The site on RWD domain-containing protein 4 isoform X5 posed a problem of mixed chemistry: a largely helical surface on which nonpolar side chains lay among acidic ones. A binder had to cover the former without stripping the latter of water and leaving them unpaired. All structures and effects on binding described here were computed from models of the complex, not measured.

The target sequence was: MSANEDQEMELEALRSIYEGDESFRELSPVSFQYRIGENGDPKAFLIEISWTETYPQTPPIISMNAFFNNTISSAVKQSILAKLQEAVEVNLGTAMTYTLFEYAKDNKDQFMENHQPVNSTIPISSIISVETPNTAPSSKKKEKKEQLSKAQKRKLADKTVKQNWL

The starting minibinder, of 89 residues, was: SVLEEIRELARRARESIPRSPEEAREWHRRQQRGLKRLFRKAKRSRELLRELLRALRQIRRIGMFVKRQYGGEGKFEVEAEVERLLAAQ

The two are predicted to dock like this:
Amino acid sequence: MSANEDQEMELEALRSIYEGDESFRELSPVSFQYRIGENGDPKAFLIEISWTETYPQTPPIISMNAFFNNTISSAVKQSILAKLQEAVEVNLGTAMTYTLFEYAKDNKDQFMENHQPVNSTIPISSIISVETPNTAPSSKKKEKKEQLSKAQKRKLADKTVKQNWL
Amino acid sequence: SVLEEIRELARRARESIPRSPEEAREWHRRQQRGLKRLFRKAKRSRELLRELLRALRQIRRIGMFVKRQYGGEGKFEVEAEVERLLAAQ
């Protein structure tokens, strides 16, 4: 099946799947956004996926450049994009856009574990010591798990990050 | 009402997208049973058949995606019958 036929089938599927879902937005027939998290959620973020001419045989462009994400640090964005690029690699050749949005949705808390929300009170321990491992043990455990995944697939995310400036 | 049941079937289908071949087979069976049941309730009403066809086409588009991802069947038995009944008008 040609890339155009694959894209037409996936577009119709996305429109059917996300009918009535206010988190989903079709920007064009080849570009889509999904808000992960509810309105007012301090861990909410927006993922934009744009199809290339030969998608899904080649990777889509994934971006977190939307203004909605302006309070999210570059390190957190890069970590999220690295994880999404790992999922892209195992899904090449398939209609992956729904799968990618659902992967992000299912893992929102893990993806955003190192994010510091606006108006968050800084713990007194963090003020005394900028980087003590004992101050945030839950965050450290999740960072360890994330680091293992990130280290294994970081090369793919670096390529995709450059392509995702839309 | 039958109309509300048709819309609820479509909503449940898109809210329960399967994530494995086993889930895909069960998803397809559920939609198939629901569509057959609603067809029997709707087949004497042109308005209900139109709504059923609309829901069917949405569910079938999802089914084709599910088939491409996990294999199996992506179409549903009653779609052709609904189309024929509406075209006979």

Each trial made one change to the reference, meaning the best design so far, which was initially this starting sequence.

The first trial changed binder Arg14 to Leu in helix 1, where arginine lay against target Ile17 and hydrogen-bonded to the backbone of target Glu19. Following this change, predicted binding was greatly reduced. No reliable pose emerged, possibly because a leucine side chain cannot donate that hydrogen bond.

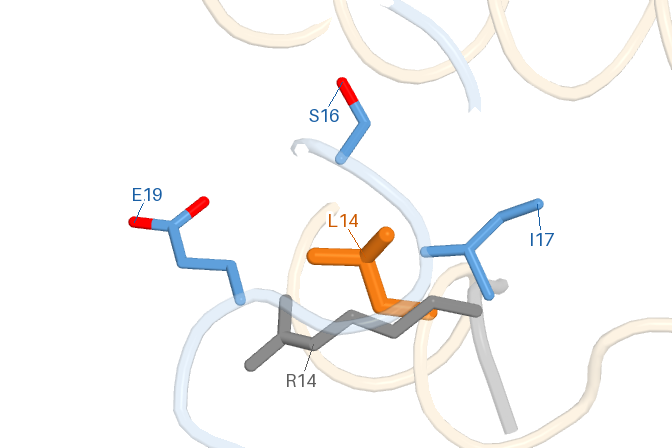
Arg14 to Leu, with the old side chain in gray, the new one in orange, and target Ser16, Ile17 and Glu19 in blue. In every panel, a dashed line is a polar contact in that particular model; a bond that most other predictions lack is treated as absent in the text.

Changing Arg14 to Lys kept a positive charge beside the same target residues. The predicted effect on binding was strongly detrimental, and the binder could not be placed with confidence. Charge alone apparently did not replace arginine's reach and its flat, hydrogen-bonding guanidinium group.

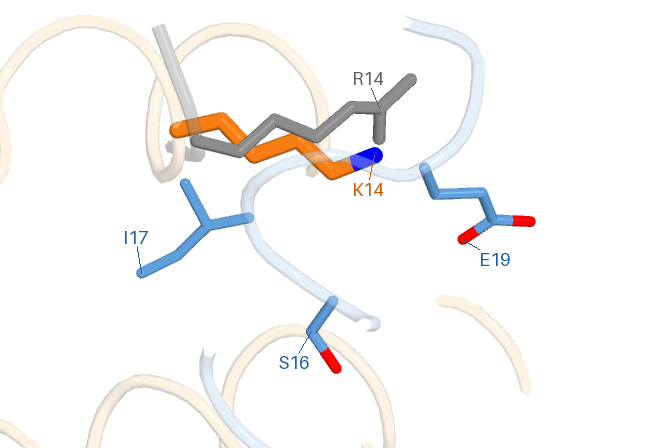
Arg14 to Lys beside target Ser16, Ile17 and Glu19.

In binder helix 3, Arg68 to Glu replaced a residue that formed a salt bridge with target Asp6 and rested on target Met9. This variant was modelled as a weaker binder than the reference. Its pose was uncertain, plausibly because one carboxylate would now face another.

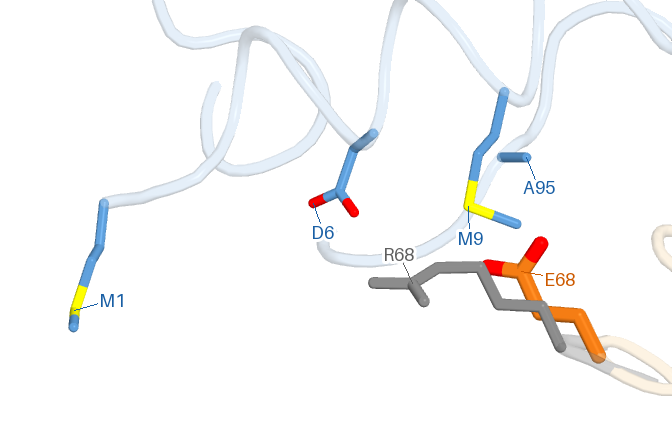
Arg68 to Glu with target Met1, Asp6, Met9 and Ala95.

At the adjacent binder position, Gln69 to Leu replaced an amide that hydrogen-bonded to the backbone of target Ala95. The variant behaved in the predictions as a compromised binder, without a dependable pose. Loss of that hydrogen bond was a likely cause.

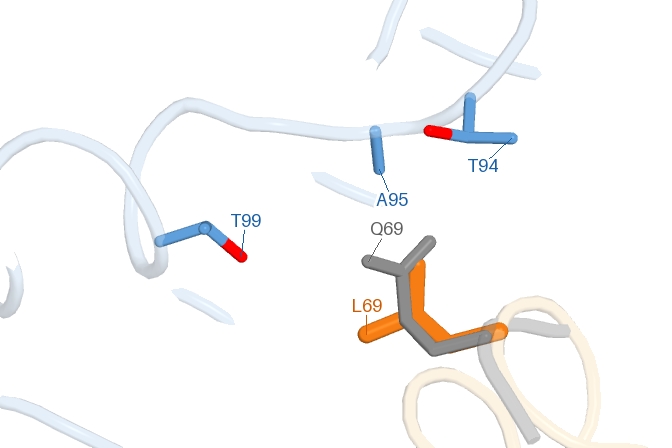
Gln69 to Leu near target Thr94, Ala95 and Thr99.

Phe65 to Trp enlarged a helix 3 ring that contacted target Ala13, Ile17, Ala95 and Tyr98. Predicted affinity was much higher, and this variant became the reference. Tryptophan no longer packed against target Ile17, but retained Ala13 and Tyr98 and hydrogen-bonded to the Ala95 backbone. The indole probably suited this spot because its NH can satisfy a carbonyl while its rings cover nonpolar surface.

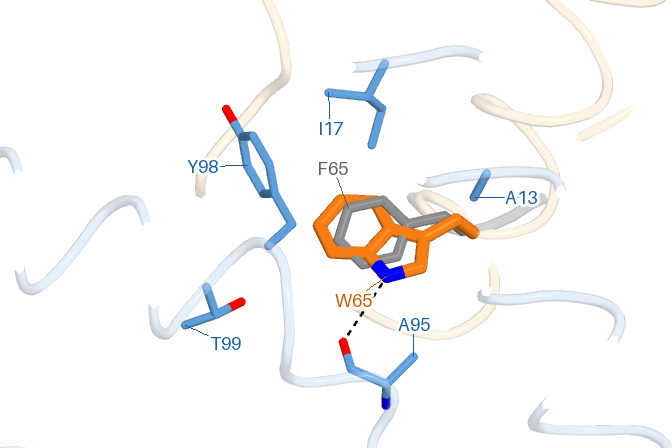
Phe65 to Trp among target Ala13, Ile17, Ala95, Tyr98 and Thr99.

With Trp65 carried forward, Ile62 to Phe altered a helix 3 residue seated against target Ser16 and Ile17. The change seemed to hurt predicted binding severely. No trustworthy pose was found, suggesting that the rigid ring did not fit the space occupied by isoleucine.

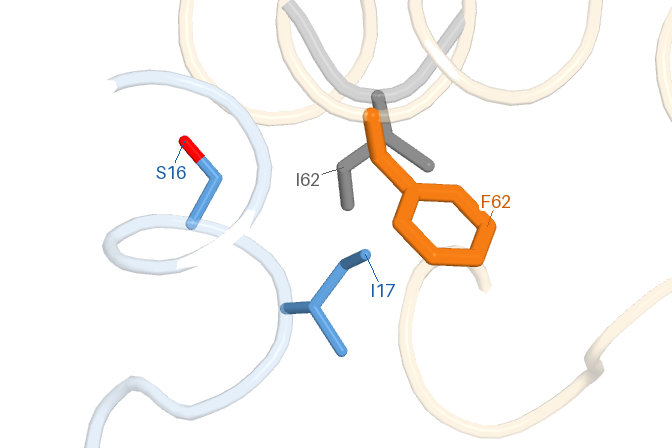
Ile62 to Phe, laid onto the earlier design's pose, with target Ser16 and Ile17.

Ile62 to Ser offered those same target residues a small polar side chain. Following this change, modelled binding was sharply reduced and the pose was unresolved. Serine presumably left the surface poorly covered, so both substitutions pointed to a need for closely matched nonpolar shape.

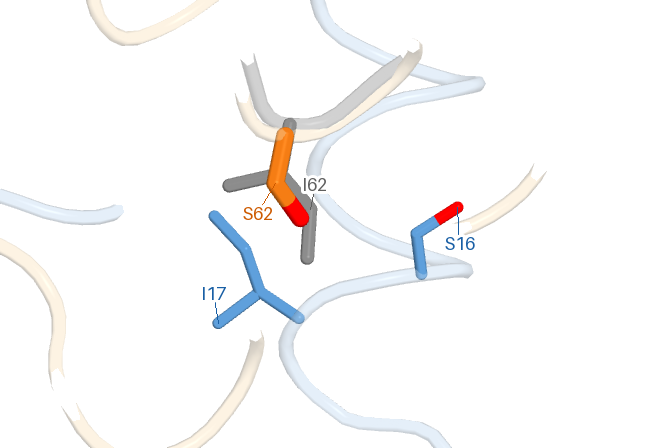
Ile62 to Ser, laid onto the earlier design's pose, with target Ser16 and Ile17.

Arg68 to Tyr replaced a binder residue that, in this reference, touched target Met1 and Met9 and paired with Asp6. The computed effect was strongly detrimental. Tyrosine hydrogen-bonded to target Asp6 and packed against Asp6, Met9, Thr94 and Ala95, while binder Arg14 gained contact with target Ile17, and binder Trp65 with target Met9. These additions apparently could not compensate for the lost salt bridge.

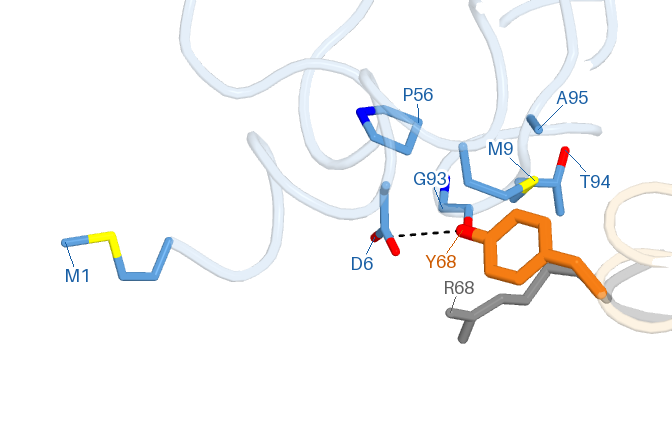
Arg68 to Tyr with target residues including Asp6, Met9, Thr94 and Ala95.

Arg61 to Glu reversed the charge of a helix 3 residue that lay along target Glu12 and formed a salt bridge with it. The variant was predicted to be a far weaker binder than the reference. It lacked a convincing pose, consistent with attraction having turned into repulsion.

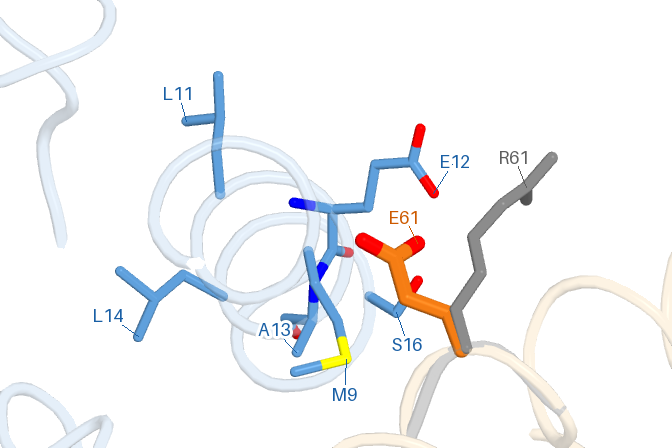
Arg61 to Glu, laid onto the earlier design's pose, with target residues including Met9, Glu12 and Ser16.

In a binder loop, Ile17 to Val shortened a side chain touching the target's own Ile17 and Tyr98. The variant behaved as a poorer binder in the models. Valine kept both partners, so the contacts did not explain the decline, although one carbon fewer may have loosened the packing.

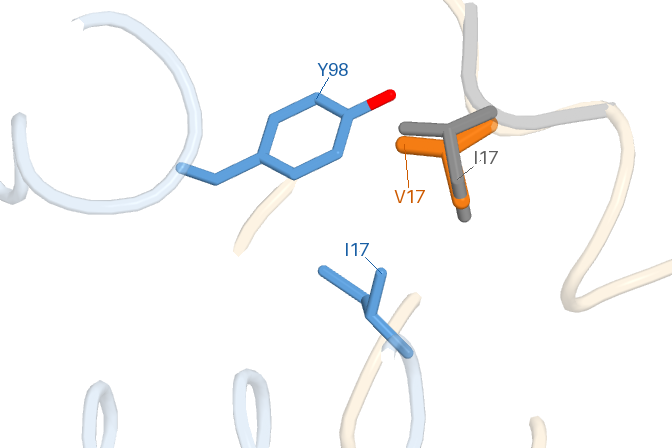
Binder Ile17 to Val, with the old binder laid onto the new pose, beside target Ile17 and Tyr98.

Arg14 to Tyr replaced a binder residue that now only grazed target Ser16, Ile17 and Glu19. Expected affinity was much lower than that of the reference, and placement was unreliable. Such faint contacts hardly explained the loss, but alongside leucine and lysine, the result suggested a specific preference for arginine.

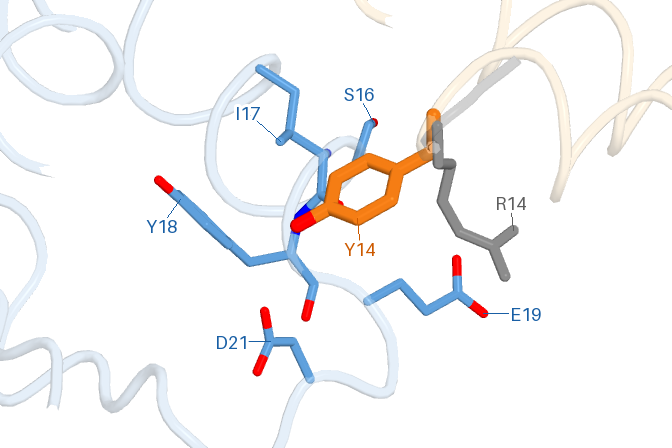
Arg14 to Tyr, laid onto the earlier design's pose, with target residues including Ser16, Ile17 and Glu19.

Arg68 to Pro replaced the binder side chain that reached target Met1, Asp6 and Met9. The change seemed to hurt greatly in the predictions, which gave no settled pose. Proline cannot form the salt bridge and, lacking a backbone NH, may also have distorted helix 3.

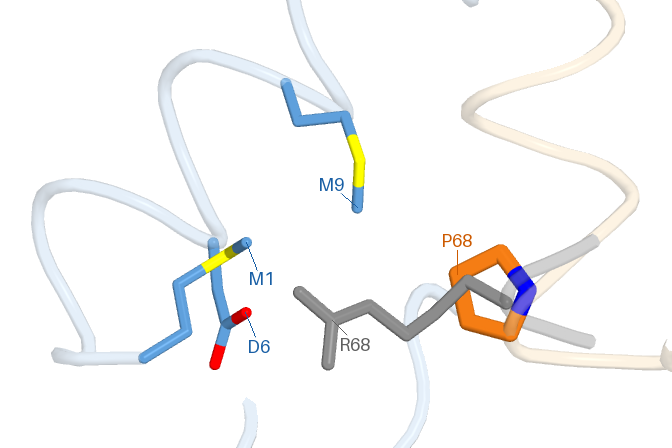
Arg68 to Pro, laid onto the earlier design's pose, with target Met1, Asp6 and Met9.

Glu51 to Lys reversed a charge on helix 3 that had no persistent contact with the target. Following this change, predicted binding was reduced. Lysine likewise found no lasting partner, leaving the result unexplained by the contacts.

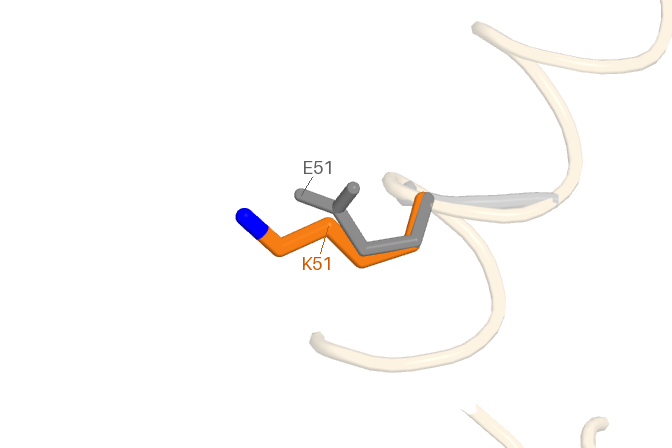
Glu51 to Lys, with the old binder laid onto the new pose and no target residue close enough to draw.

Gln69 to His introduced a ring where the binder's glutamine, in this reference, lightly brushed target Thr94 and Ala95. The modelled effect was highly detrimental, leaving the pose in doubt. As with leucine, the replacement perhaps could not present a hydrogen-bond donor as the flexible amide could.

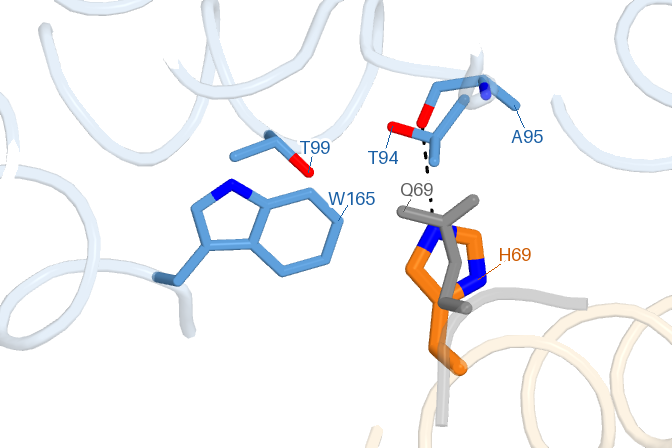
Gln69 to His near target Thr94, Ala95, Thr99 and Trp165.

Gln58 to Asn shortened a helix 3 amide that rested on target Ser16 and hydrogen-bonded to target Glu19. The variant was predicted to be a stronger binder and became the reference, carrying both Asn58 and Trp65. Asparagine preserved those interactions and added a hydrogen bond to Ser16, while binder Arg14 gained packing against target Ile17. The shorter side chain probably held its amide within easier reach of both polar partners.

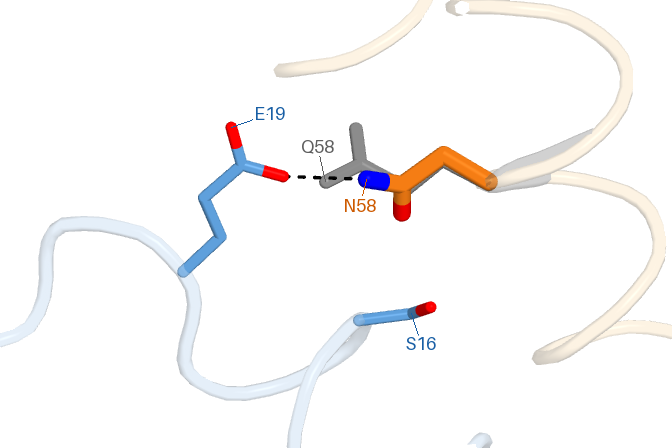
Gln58 to Asn, with the old binder laid onto the new pose, beside target Ser16 and Glu19.

In binder helix 2, Glu23 to Gln neutralized a residue with no regular target partner. The variant behaved computationally as a binder roughly equivalent to the reference and was not retained. The pose shifted, but glutamine also made no sustained contact, suggesting that this charge mattered little.

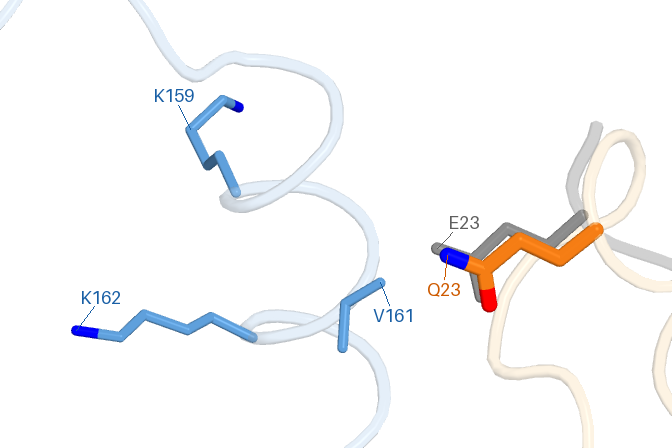
Glu23 to Gln with target Lys159, Val161 and Lys162.

Arg68 to Met put a long, neutral side chain where the binder's arginine paired with target Asp6 and touched Met9. Predicted affinity was much lower. In a shifted pose, methionine packed against target Met9 and Ala95, binder Arg14 gained a hydrogen bond to the target Glu19 backbone, and binder Asn58 lost its bond to target Ser16. Again, packing seemed a poor substitute for the charge pair.

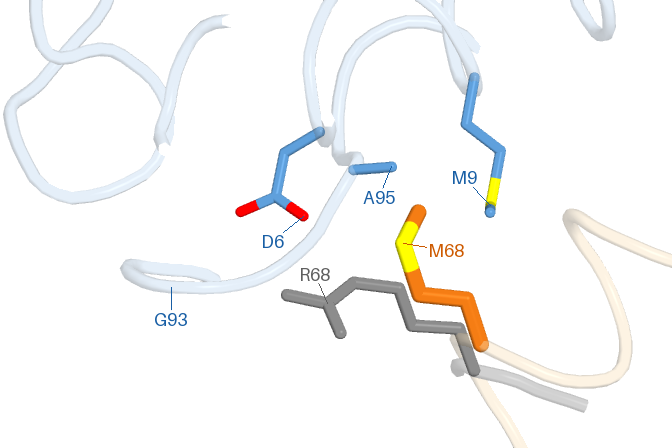
Arg68 to Met with target Asp6, Met9, Gly93 and Ala95.

Glu23 to Phe placed an aromatic ring at the helix 2 position that had lacked stable target contact. The change seemed to hurt modelled binding. Phenylalanine met target Gln163, the pose moved, and binder Ile17 gained contact with target Ile17. However, binder Asn58 lost its hydrogen bond to target Ser16, and binder Arg61 its salt bridge with target Glu12, losses that probably outweighed the new packing.

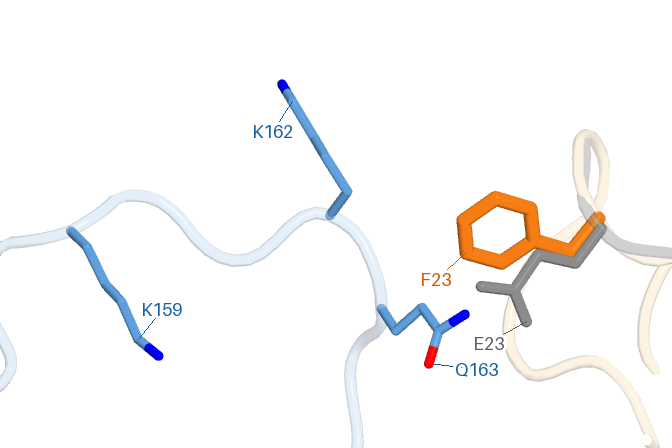
Glu23 to Phe with target Lys159, Lys162 and Gln163.

The best design overall combined Phe65 to Trp with Gln58 to Asn. It had a confidently modelled interface and was predicted to bind far better than the start.

Its sequence was: SVLEEIRELARRARESIPRSPEEAREWHRRQQRGLKRLFRKAKRSRELLRELLRALRNIRRIGMWVKRQYGGEGKFEVEAEVERLLAAQ

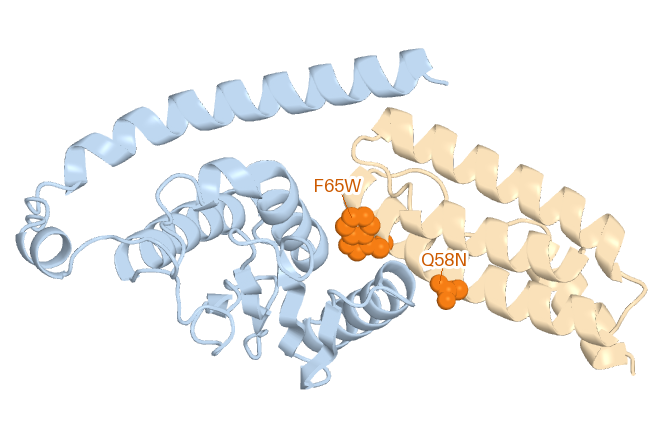
The final complex, with the target in pale blue, the binder in pale orange, and the changed side chains, Asn58 and Trp65, as orange spheres.

The predictions favored an interface carried mainly by binder helix 3, with a fitted nonpolar centre. Trp65 covered target Ala13 and Tyr98 while bonding to the Ala95 backbone, Ile62 fitted against target Ser16 and Ile17, and the binder's loop Ile17 met target Tyr98. Around this centre they favored amides of suitable length, with binder Asn58 engaging target Ser16 and Glu19, and binder Gln69 the Ala95 backbone. Arginine was preferred at binder positions 61 and 68, opposite target Glu12 and Asp6, and at 14, where even lysine fell short. Binder Arg19 paired with target Glu102 and Asp106 but was never varied.

The models disfavored acidic residues facing the target's carboxylates, uncharged replacements for binder Arg68, a ring or a small polar residue at 62, leucine or histidine at 69, and valine at 17. Lysine at binder position 51 and phenylalanine at 23 were also disfavored, although both lay outside the main interface. Extra packing was not predicted to repay the loss of an established salt bridge.